# Shaping a nanobody against the pseudopilin XcpX

The target was XcpX, a GspK family minor pseudopilin variant from Pseudomonas aeruginosa.

Target sequence: TDSYRTSGLELQSHYDAGLMTPFKLDDGGELRVRIEDPSGRFNLNGLVRKRKVKPDSVKQFRRLLATLGMKEEIVQGLPDRLADWLDADQNPQGEQGAEDNQYLLEAPAYRAANRSFKDVSELRLLKLSEADYRRLLPFVSALPEDAPLNVNTASVPVLAAMFEIDPGQAENIVDARGREGFQSKDDFTKHLTQLGSKTGNVSYAVGTRYFQVISEVSLGDRRQVLVSTLQRGKDGKIRVMARDMGQGGLPIPSTGGDDWKKDER

Starting nanobody, numbered sequentially: QVQLVESGGGLVQAGGSLRLSCAASRSSISTYEIGWYRQAPGKQRELVADITPSGRTTYADSVKGRFTIARDNAKNTAYLQMNSLKPEDTAVYYCNALTYYYGSLELWGQGTQVTVSS

This is the structural model for those sequences.
């Protein structure tokens, strides 16, 4: 059976529950650890599949940005810039000869070899202010292009964008799934149909193979965060896919931001 | 920023009742799923009861019919009414708040001890 397809809620709750009290360190610092499920976010690398841009994914990303209230220039431009970045839109090299191959290796090699994002912080390369980046950060991931969306941990804006429903319908989904989650893809599909929508071409699942371990060490007023993205393979082995030492590409979401709305004048 | 504070734990004889409270500060819990977990010594933490923003409730089989979870959004508080307590219910009880409205955010209280004597 696919035991590695845990809903994500169980693992997140288990690890967080075990680390409620910060650990004291020898130098007087404290350590806090939590686990999050990045497959509940919009996968930036999913705009491309098998070297082709997926128009539905671009539309869904634009819908996410609009749902988040991003500026119109971001809503219109960022999805296209991301698609261009991820797309290997180069013509086959066979039309230009051997010297063009050397030139191509020198000029575009850094792009062609690593088009997928290794972490979300690379999004800053696409004309995104720090404020806009932080606003988007809780809703996006940089997972393998074929990583399915976990509908049991996806947030309201992500569900609304991916399944092209309004936020109220997405709230209904979150409420219906609760902490137990949908037990099968069929259960989710039936619920979506009752809302008057359908899954379309969205790749989704009711569990995850990807986990983020977020480790925060504090000492006095100094704070260091390490985010490790892990993958559990079909063989049961855990692999580290990425580590980010919170110095400029910190992927930790800005929690409690717009939820608070206390600063509306 | 949001803080959860549990209260209402204590020592009670078998067959007795306790009411746990989980009060939130600084923010409304209206969009949060509120859950109660418990952990006995040497055992894994387990979900005992859950209540969604719309008021839908779910219970562990071991407490169905004896425990009732409720929320009062106006008082920014959730409750776990525990009746017909058994020694097996002895554990530290933790309040948990989870929201998916603006990313995934999960918060835990510090825990409150419930001890049920024979």
């Amino acid at each position: 059976t696919d035991s590695y397809r845990t809903s994500g809620l169980e693992l997140q709750s288990h690890y967080d529950a075990g680390l409620m009290t910060p650990f004291k360190l020898d130098d007087g610092g404290e350590l806090r650890v939590r686990i999050e499920d990045p497959s509940g976010r919009f996968n930036l690398n999913g705009l491309v599949r098998k070297r082709k841009v997926k128009p539905d994914s671009v539309k869904q990303f634009r819908r996410l940005l609009a749902t988040l209230g991003m500026k119109e220039e971001i809503v219109q431009g960022l999805p296209d810039r991301l698609a261009d970045w991820l797309d290997a839109d180069q013509n086959p090299q066979g039309e230009q000869g051997a010297e063009d191959n050397q030139y191509l290796l020198e000029a575009p090699a850094y792009r062609a070899a690593n088009r997928s994002f290794k972490d979300v912080s690379e999004l800053r390369l696409l004309k995104l202010s720090e404020a806009d980046y932080r606003r988007l950060l809780p809703f996006v991931s940089a997972l393998p292009e074929d990583a399915p969306l976990n509908v049991n941990t996806a947030s309201v804006p992500v569900l609304a964008a991916m399944f092209e429903i309004d936020p109220g319908q997405a709230e209904n989904i979150v409420d219906a799934r609760g902490r137990e989650g949908f037990q099968s893809k069929d259960d989710f599909t039936k619920h979506l149909t009752q809302l008057g929508s359908k899954t379309g071409n969205v790749s989704y699942a009711v569990g995850t193979r990807y986990f983020q371990v977020i480790s925060e060490v504090s000492l006095g007023d100094r704070r260091q965060v390490l985010v490790s993205t892990l993958q559990r393979g079909k063989d049961g082995k855990i692999r580290v896919m990425a580590r980010d030492m919170g110095q400029g590409g910190l992927p930790i979401p800005s929690t409690g931001g717009d939820d608070w709305k206390k600063d509306e004048r | 920023q949001v803080q959860l504070v549990e209260s209402g734990g204590g020592l009670v004889q078998a067959g007795g009742s306790l009411r746990l409270s989980c009060a939130a500060s600084r923010s409304s819990i209206s969009t949060y799923e509120i859950g109660w977990y418990r952990q006995a010594p040497g055992k894994q933490r387990e979900l005992v009861a859950d209540i969604t923003p719309s008021g839908r409730t779910t219970y562990a089989d071991s407490v169905k019919g004896r425990f009732t979870i409720a929320r009062d959004n106006a008082k920014n508080t959730a409750y776990l009414q525990m009746n017909s307590l058994k020694p097996e219910d002895t554990a530290v009880y933790y309040c948990n708040a989870l929201t998916y409205y603006y990313g995934s955010l999960e918060l835990w209280g510090q825990g409150t001890q419930v001890t049920v004597s024979s």

All structures were modeled, and the effects on binding are estimates that no experiment has tested.

## CDR3 and its neighbors

The first step changed binder Thr99 to Ser, at a CDR3 position with no consistent target contact. The variant was predicted to bind better and became the working design. Serine made no steady contact either, but the pose shifted: binder Glu33 gained a salt bridge to target Arg179, and binder Tyr100 traded target Ser155 and Arg177 for Asp175. The benefit was probably indirect, through the loop's shape.

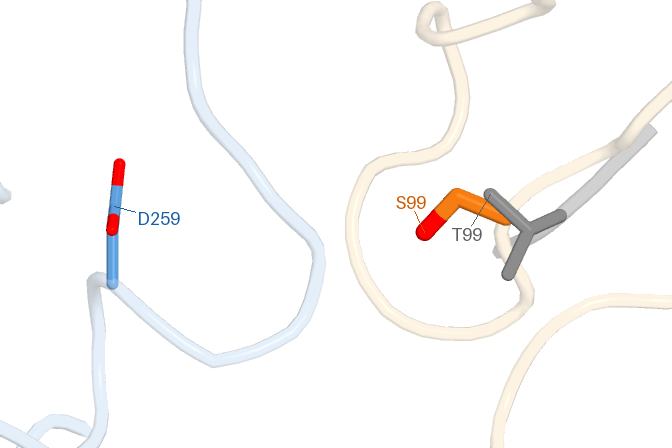
Thr99 to Ser, with the old side chain in gray, the new in orange and target Asp259 in blue. Each close-up shows one of several predicted models, with close polar atoms joined by dashes; some don't hold up in repeat predictions, and the text doesn't count them.

Next came Glu106 to Leu, replacing a CDR3 residue with no steady hold on the target. Predicted binding was about the same, so glutamate stayed. Leucine rested against target Gln12 and Ser13, but this added packing brought no clear advantage.

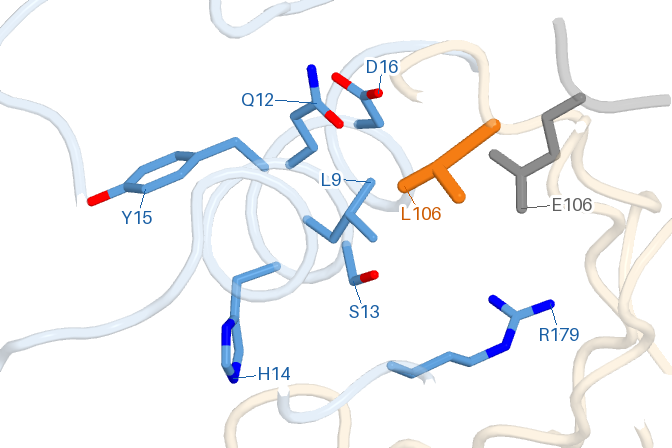
Glu106 to Leu, with target Gln12, Ser13 and Asp16.

Tyr101 to Val was paired with Ser104 to Arg. The tyrosine had contacted target Val156, Pro157 and Trp260 and hydrogen-bonded to Glu171, while the serine had touched target Glu36. This pair was predicted to bind better, and both mutations were kept. Valine lay against target Trp260 and bonded to it through its backbone, arginine reached target Gln12, and binder Tyr100 moved back from target Asp175 to Ser155. Either mutation could have supplied the gain.

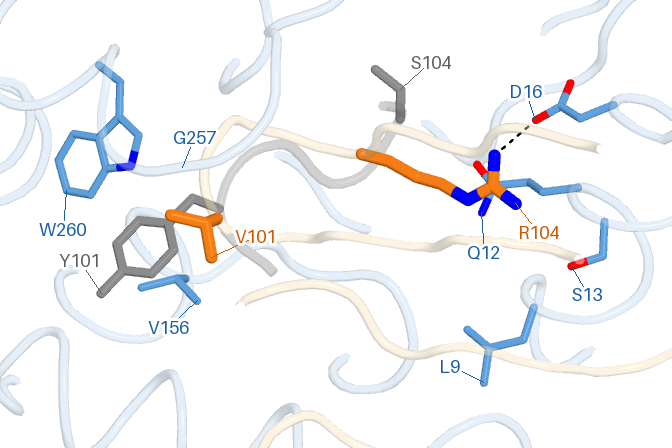
Tyr101 to Val and Ser104 to Arg, with target Gln12, Val156 and Trp260.

Glu106 to Pro removed a binder charge that now sat near the like charge of target Asp16. The result was predicted to bind far worse and was dropped. Proline met target Tyr15, while binder Glu33 and Asp50 lost contacts with target Arg179. Since leucine had been tolerated here, proline's constrained backbone was a likelier cause than the missing charge.

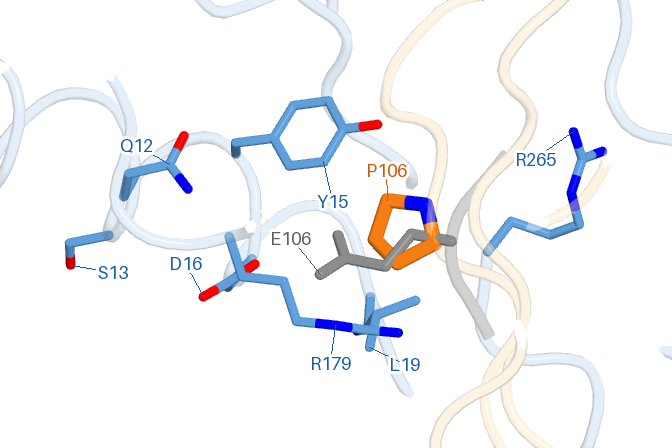
Glu106 to Pro, with target Tyr15, Asp16 and Arg179.

## Around target Asp175 and Arg179

The next step combined Thr31 to Leu with Asn96 to Glu. The CDR1 threonine had no stable partner, whereas the asparagine hydrogen-bonded to target Arg179 through both backbone and side chain. Predicted binding was far worse, and neither was kept. Leucine grazed target Glu171 and glutamate formed a salt bridge with Arg179, but binder Glu33 lost its backbone bond to that arginine. The new charge pair may have disrupted a well-fitted hydrogen-bond network.

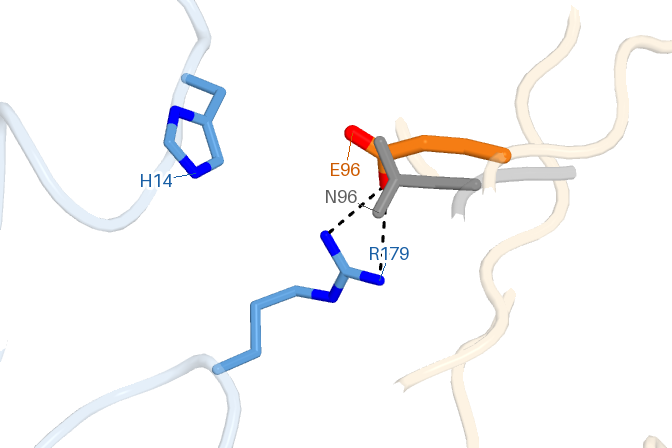
Asn96 to Glu, with target His14 and Arg179.

Arg56 to Thr came with Tyr102 to Thr. The CDR2 arginine had brushed target Asp175 and Ala176, and the tyrosine had leaned on target Gly257 and Trp260. The variant was predicted to bind far worse and was set aside. It could not be placed reliably on the target, leaving no contacts to explain the loss.

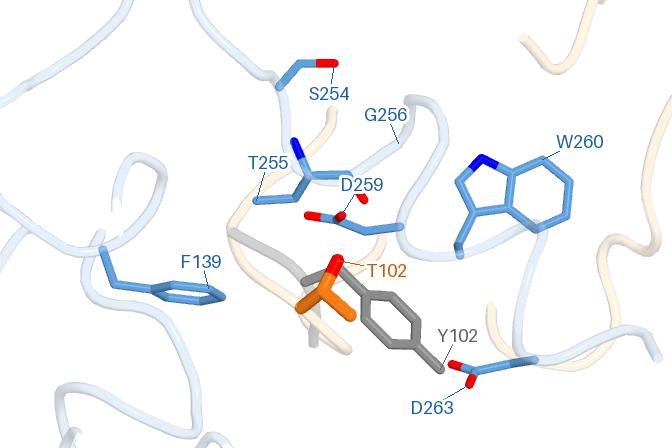
Tyr102 to Thr, with target Phe139, Gly256 and Trp260.

Glu33 to Asp and Leu105 to Glu followed. The CDR1 glutamate had packed against target Gly178 and Arg179, hydrogen-bonding with the latter, while the leucine only skimmed target Thr255 and Gly256. Together they were predicted to bind better and entered the working design. Aspartate kept the backbone bond to target Arg179 and formed a salt bridge with it, as binder Asp50 lost its own. Binder Glu105 found no steady partner. The shorter acid at 33 may have suited the arginine, though it was never tested alone.

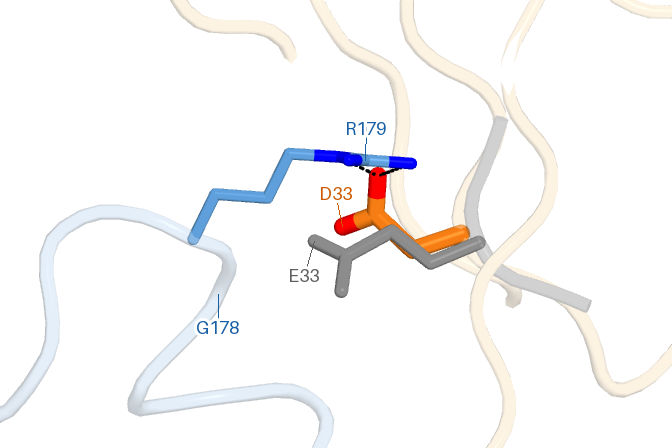
Glu33 to Asp, with target Gly178 and Arg179.

## The CDR3 tyrosines and CDR2

Tyr100 to Asn and Tyr102 to Ser replaced aromatic rings with small polar groups. Binder Tyr100 had lain against target Thr153, Ser155, Val174 and Arg177, with a backbone-to-backbone bond to Val156. Binder Tyr102 now rested on target Phe139. The pair was predicted to bind worse and was not retained. Asparagine preserved the backbone bond and hydrogen-bonded to target Arg177 but lost Thr153, while serine scarcely reached target Pro138 and Phe139. Binder Arg104 also let go of target Gln12 and Asp16. Reduced aromatic packing plausibly contributed.

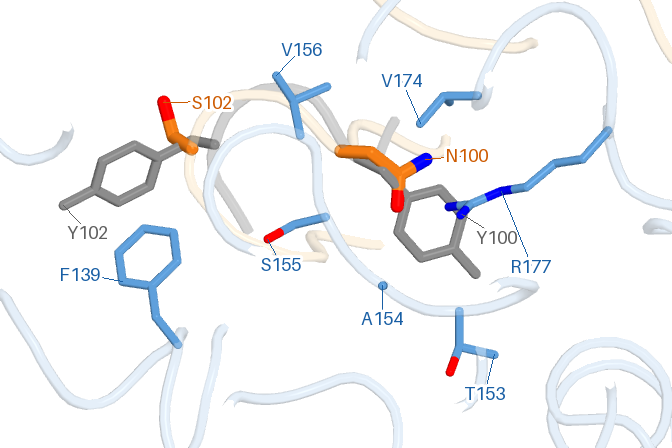
Tyr100 to Asn and Tyr102 to Ser, with target Phe139, Thr153, Val174 and Arg177.

In CDR2, Asp50 to Asn accompanied Ser54 to Arg. The aspartate had sat against target Arg179, and the serine had bonded to target Asp175 through backbone and hydroxyl. Binding was predicted to be worse, so the working design stood. Asparagine hydrogen-bonded to target Arg179, but binder Asp33 lost its salt bridge there. The new arginine lay along target Asn172 and Asp175 without replacing the hydroxyl's bond. Either loss could have mattered.

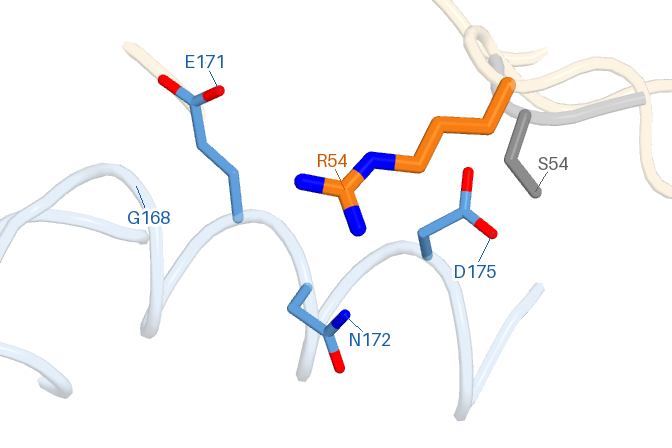
Ser54 to Arg, with target Asn172 and Asp175.

## The surface facing target Arg179 and the adjoining loop

Leu98 to Phe was tried with Arg104 to Pro. The leucine had flanked target Arg179, while the binder arginine had touched target Gln12 and formed a salt bridge with Asp16. This variant was predicted to bind far worse and was discarded. No dependable pose emerged, so crowding by the ring, a lost charge pair and a distorted loop all remained conjectures.

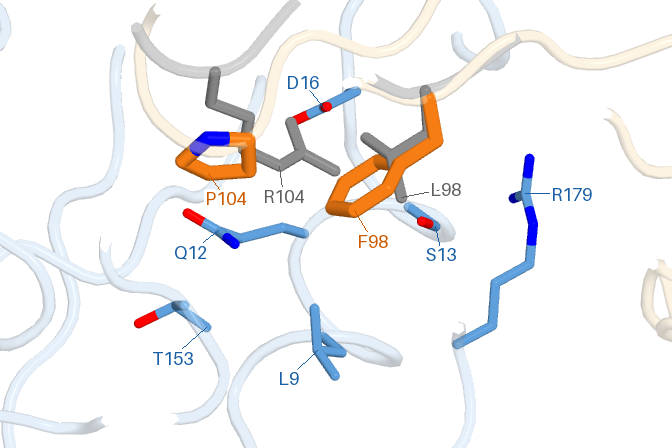
Leu98 to Phe and Arg104 to Pro, overlaid on the earlier pose with target Gln12, Asp16 and Arg179.

Asn96 to Arg and Gly103 to Leu altered a hydrogen-bond partner of target Arg179 and a residue lightly touching target Phe139 and Ser155. The prediction was for far worse binding, and both were dropped. The binder's placement was uncertain. One arginine might have repelled the other, or the loop might have needed glycine's flexibility.

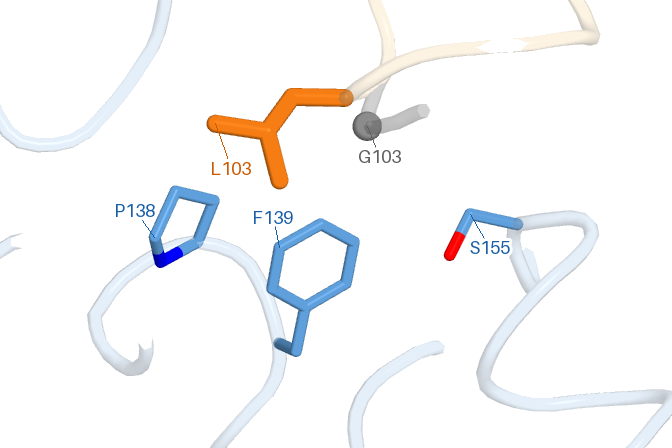
Gly103 to Leu, overlaid on the earlier pose with target Pro138, Phe139 and Ser155.

Gly35 to Tyr added a ring where the binder had just reached target Arg179. It was predicted to bind far worse, and glycine stayed. The nanobody adopted a different pose, in which tyrosine had no lasting target contact. Glycine had probably left room that the arginine needed.

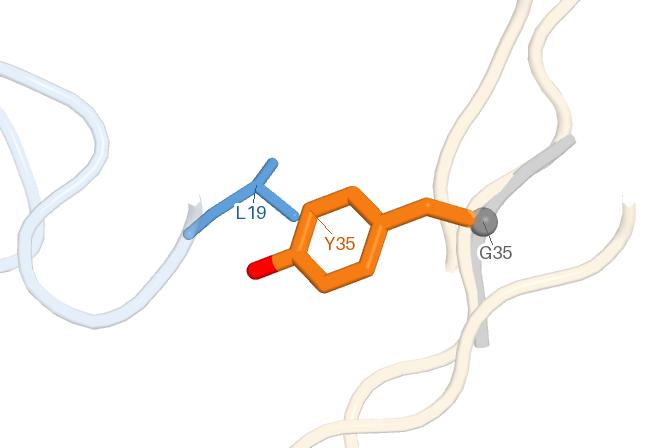
Gly35 to Tyr, with the old binder overlaid on the new pose and target Leu19 drawn.

Tyr100 to Asn returned alongside Glu105 to His. The tyrosine had occupied its patch between target Thr153 and Arg177, and the glutamate had no regular contact. This combination was predicted to bind far worse and was not kept. Asparagine touched target Val174 and bonded to Arg177, but the backbone bond to Val156 disappeared, as did several CDR2 bonds to target Asp175. Histidine gained no steady contact. Both Asn100 variants had fared poorly, suggesting that the ring mattered, although neither isolated it.

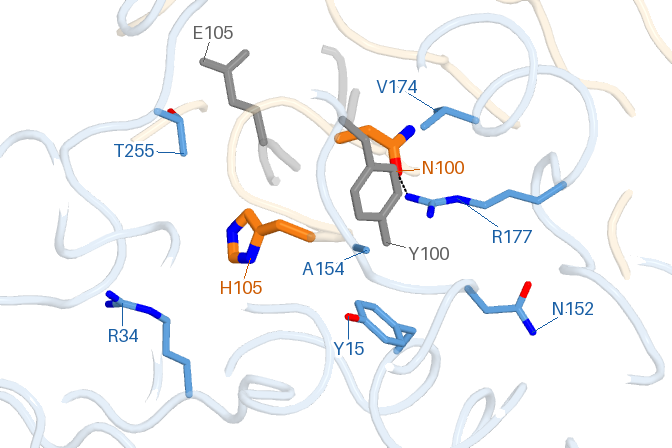
Tyr100 to Asn and Glu105 to His, with target Val174 and Arg177.

Asp50 to Gly and Leu107 to Phe changed, respectively, a neighbor of target Arg179 and a residue without consistent target contact. Predicted binding was far worse, and the working design was unchanged. Without a trustworthy pose, the cause was unclear, though removing the aspartate may have left the arginine less enclosed.

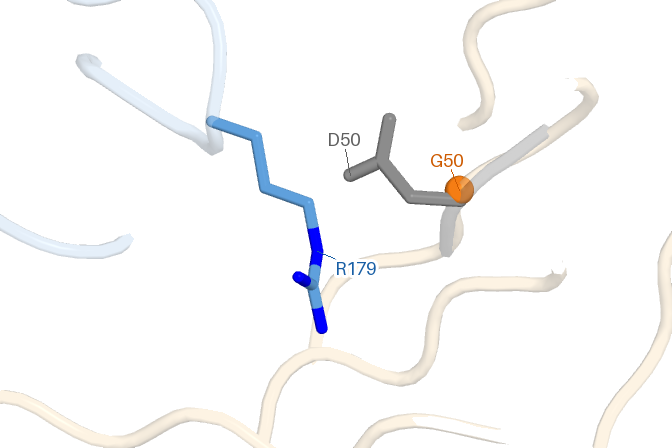
Asp50 to Gly, overlaid on the earlier pose with target Arg179.

## Beside target Phe139

Tyr102 to Asn replaced the binder ring resting on target Phe139. The variant was predicted to bind about equally well, and tyrosine stayed. Asparagine hydrogen-bonded to target Arg135, and binder Arg45 gained packing against target Met20, perhaps offsetting the lost ring. In hindsight, losing this tyrosine need not have caused the earlier declines.

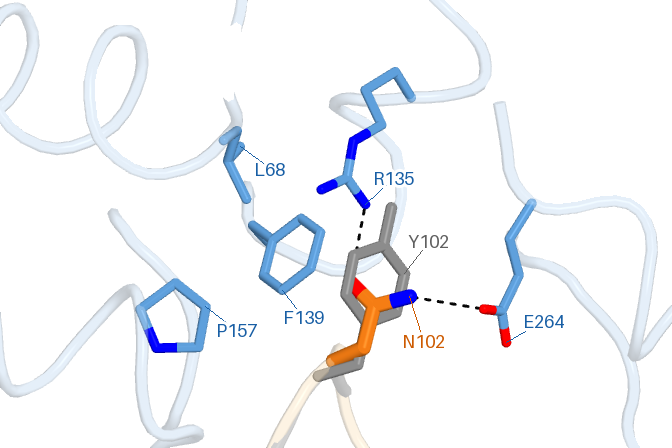
Tyr102 to Asn, with target Arg135 and Phe139.

## The whole interface

The best design carried Glu33 to Asp, Thr99 to Ser, Tyr101 to Val, Ser104 to Arg and Leu105 to Glu. It was predicted to bind far better than the starting nanobody, with a confidently modeled interface.

Final sequence: QVQLVESGGGLVQAGGSLRLSCAASRSSISTYDIGWYRQAPGKQRELVADITPSGRTTYADSVKGRFTIARDNAKNTAYLQMNSLKPEDTAVYYCNALSYVYGREELWGQGTQVTVSS

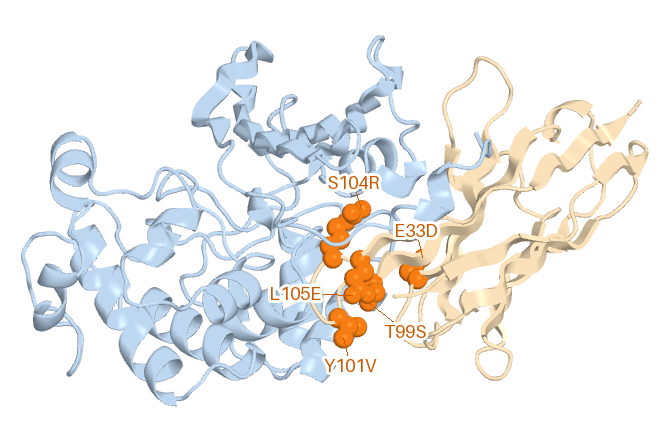
The final complex, with the target in pale blue, the binder in pale orange and the mutated side chains as orange spheres.

The predictions favored a binder that surrounded target Arg179 with an acid at 33, neutral hydrogen-bonding groups at Tyr37 and Asn96, packing from Leu47, Asp50 and Leu98, and space at Gly35. Nearby, the binder's small hydroxyl residues Thr52 and Ser54 held target Asp175. In CDR3, the favored arrangement had serine at 99, an aromatic ring at 100 and an arginine at 104 reaching target Asp16, while positions 102 and 106 allowed some variation. Much of this rested on paired mutations. The clearest things to avoid were bulk at 35 and proline at 106, followed more tentatively by charge at 96 and removal of the side chain at 50.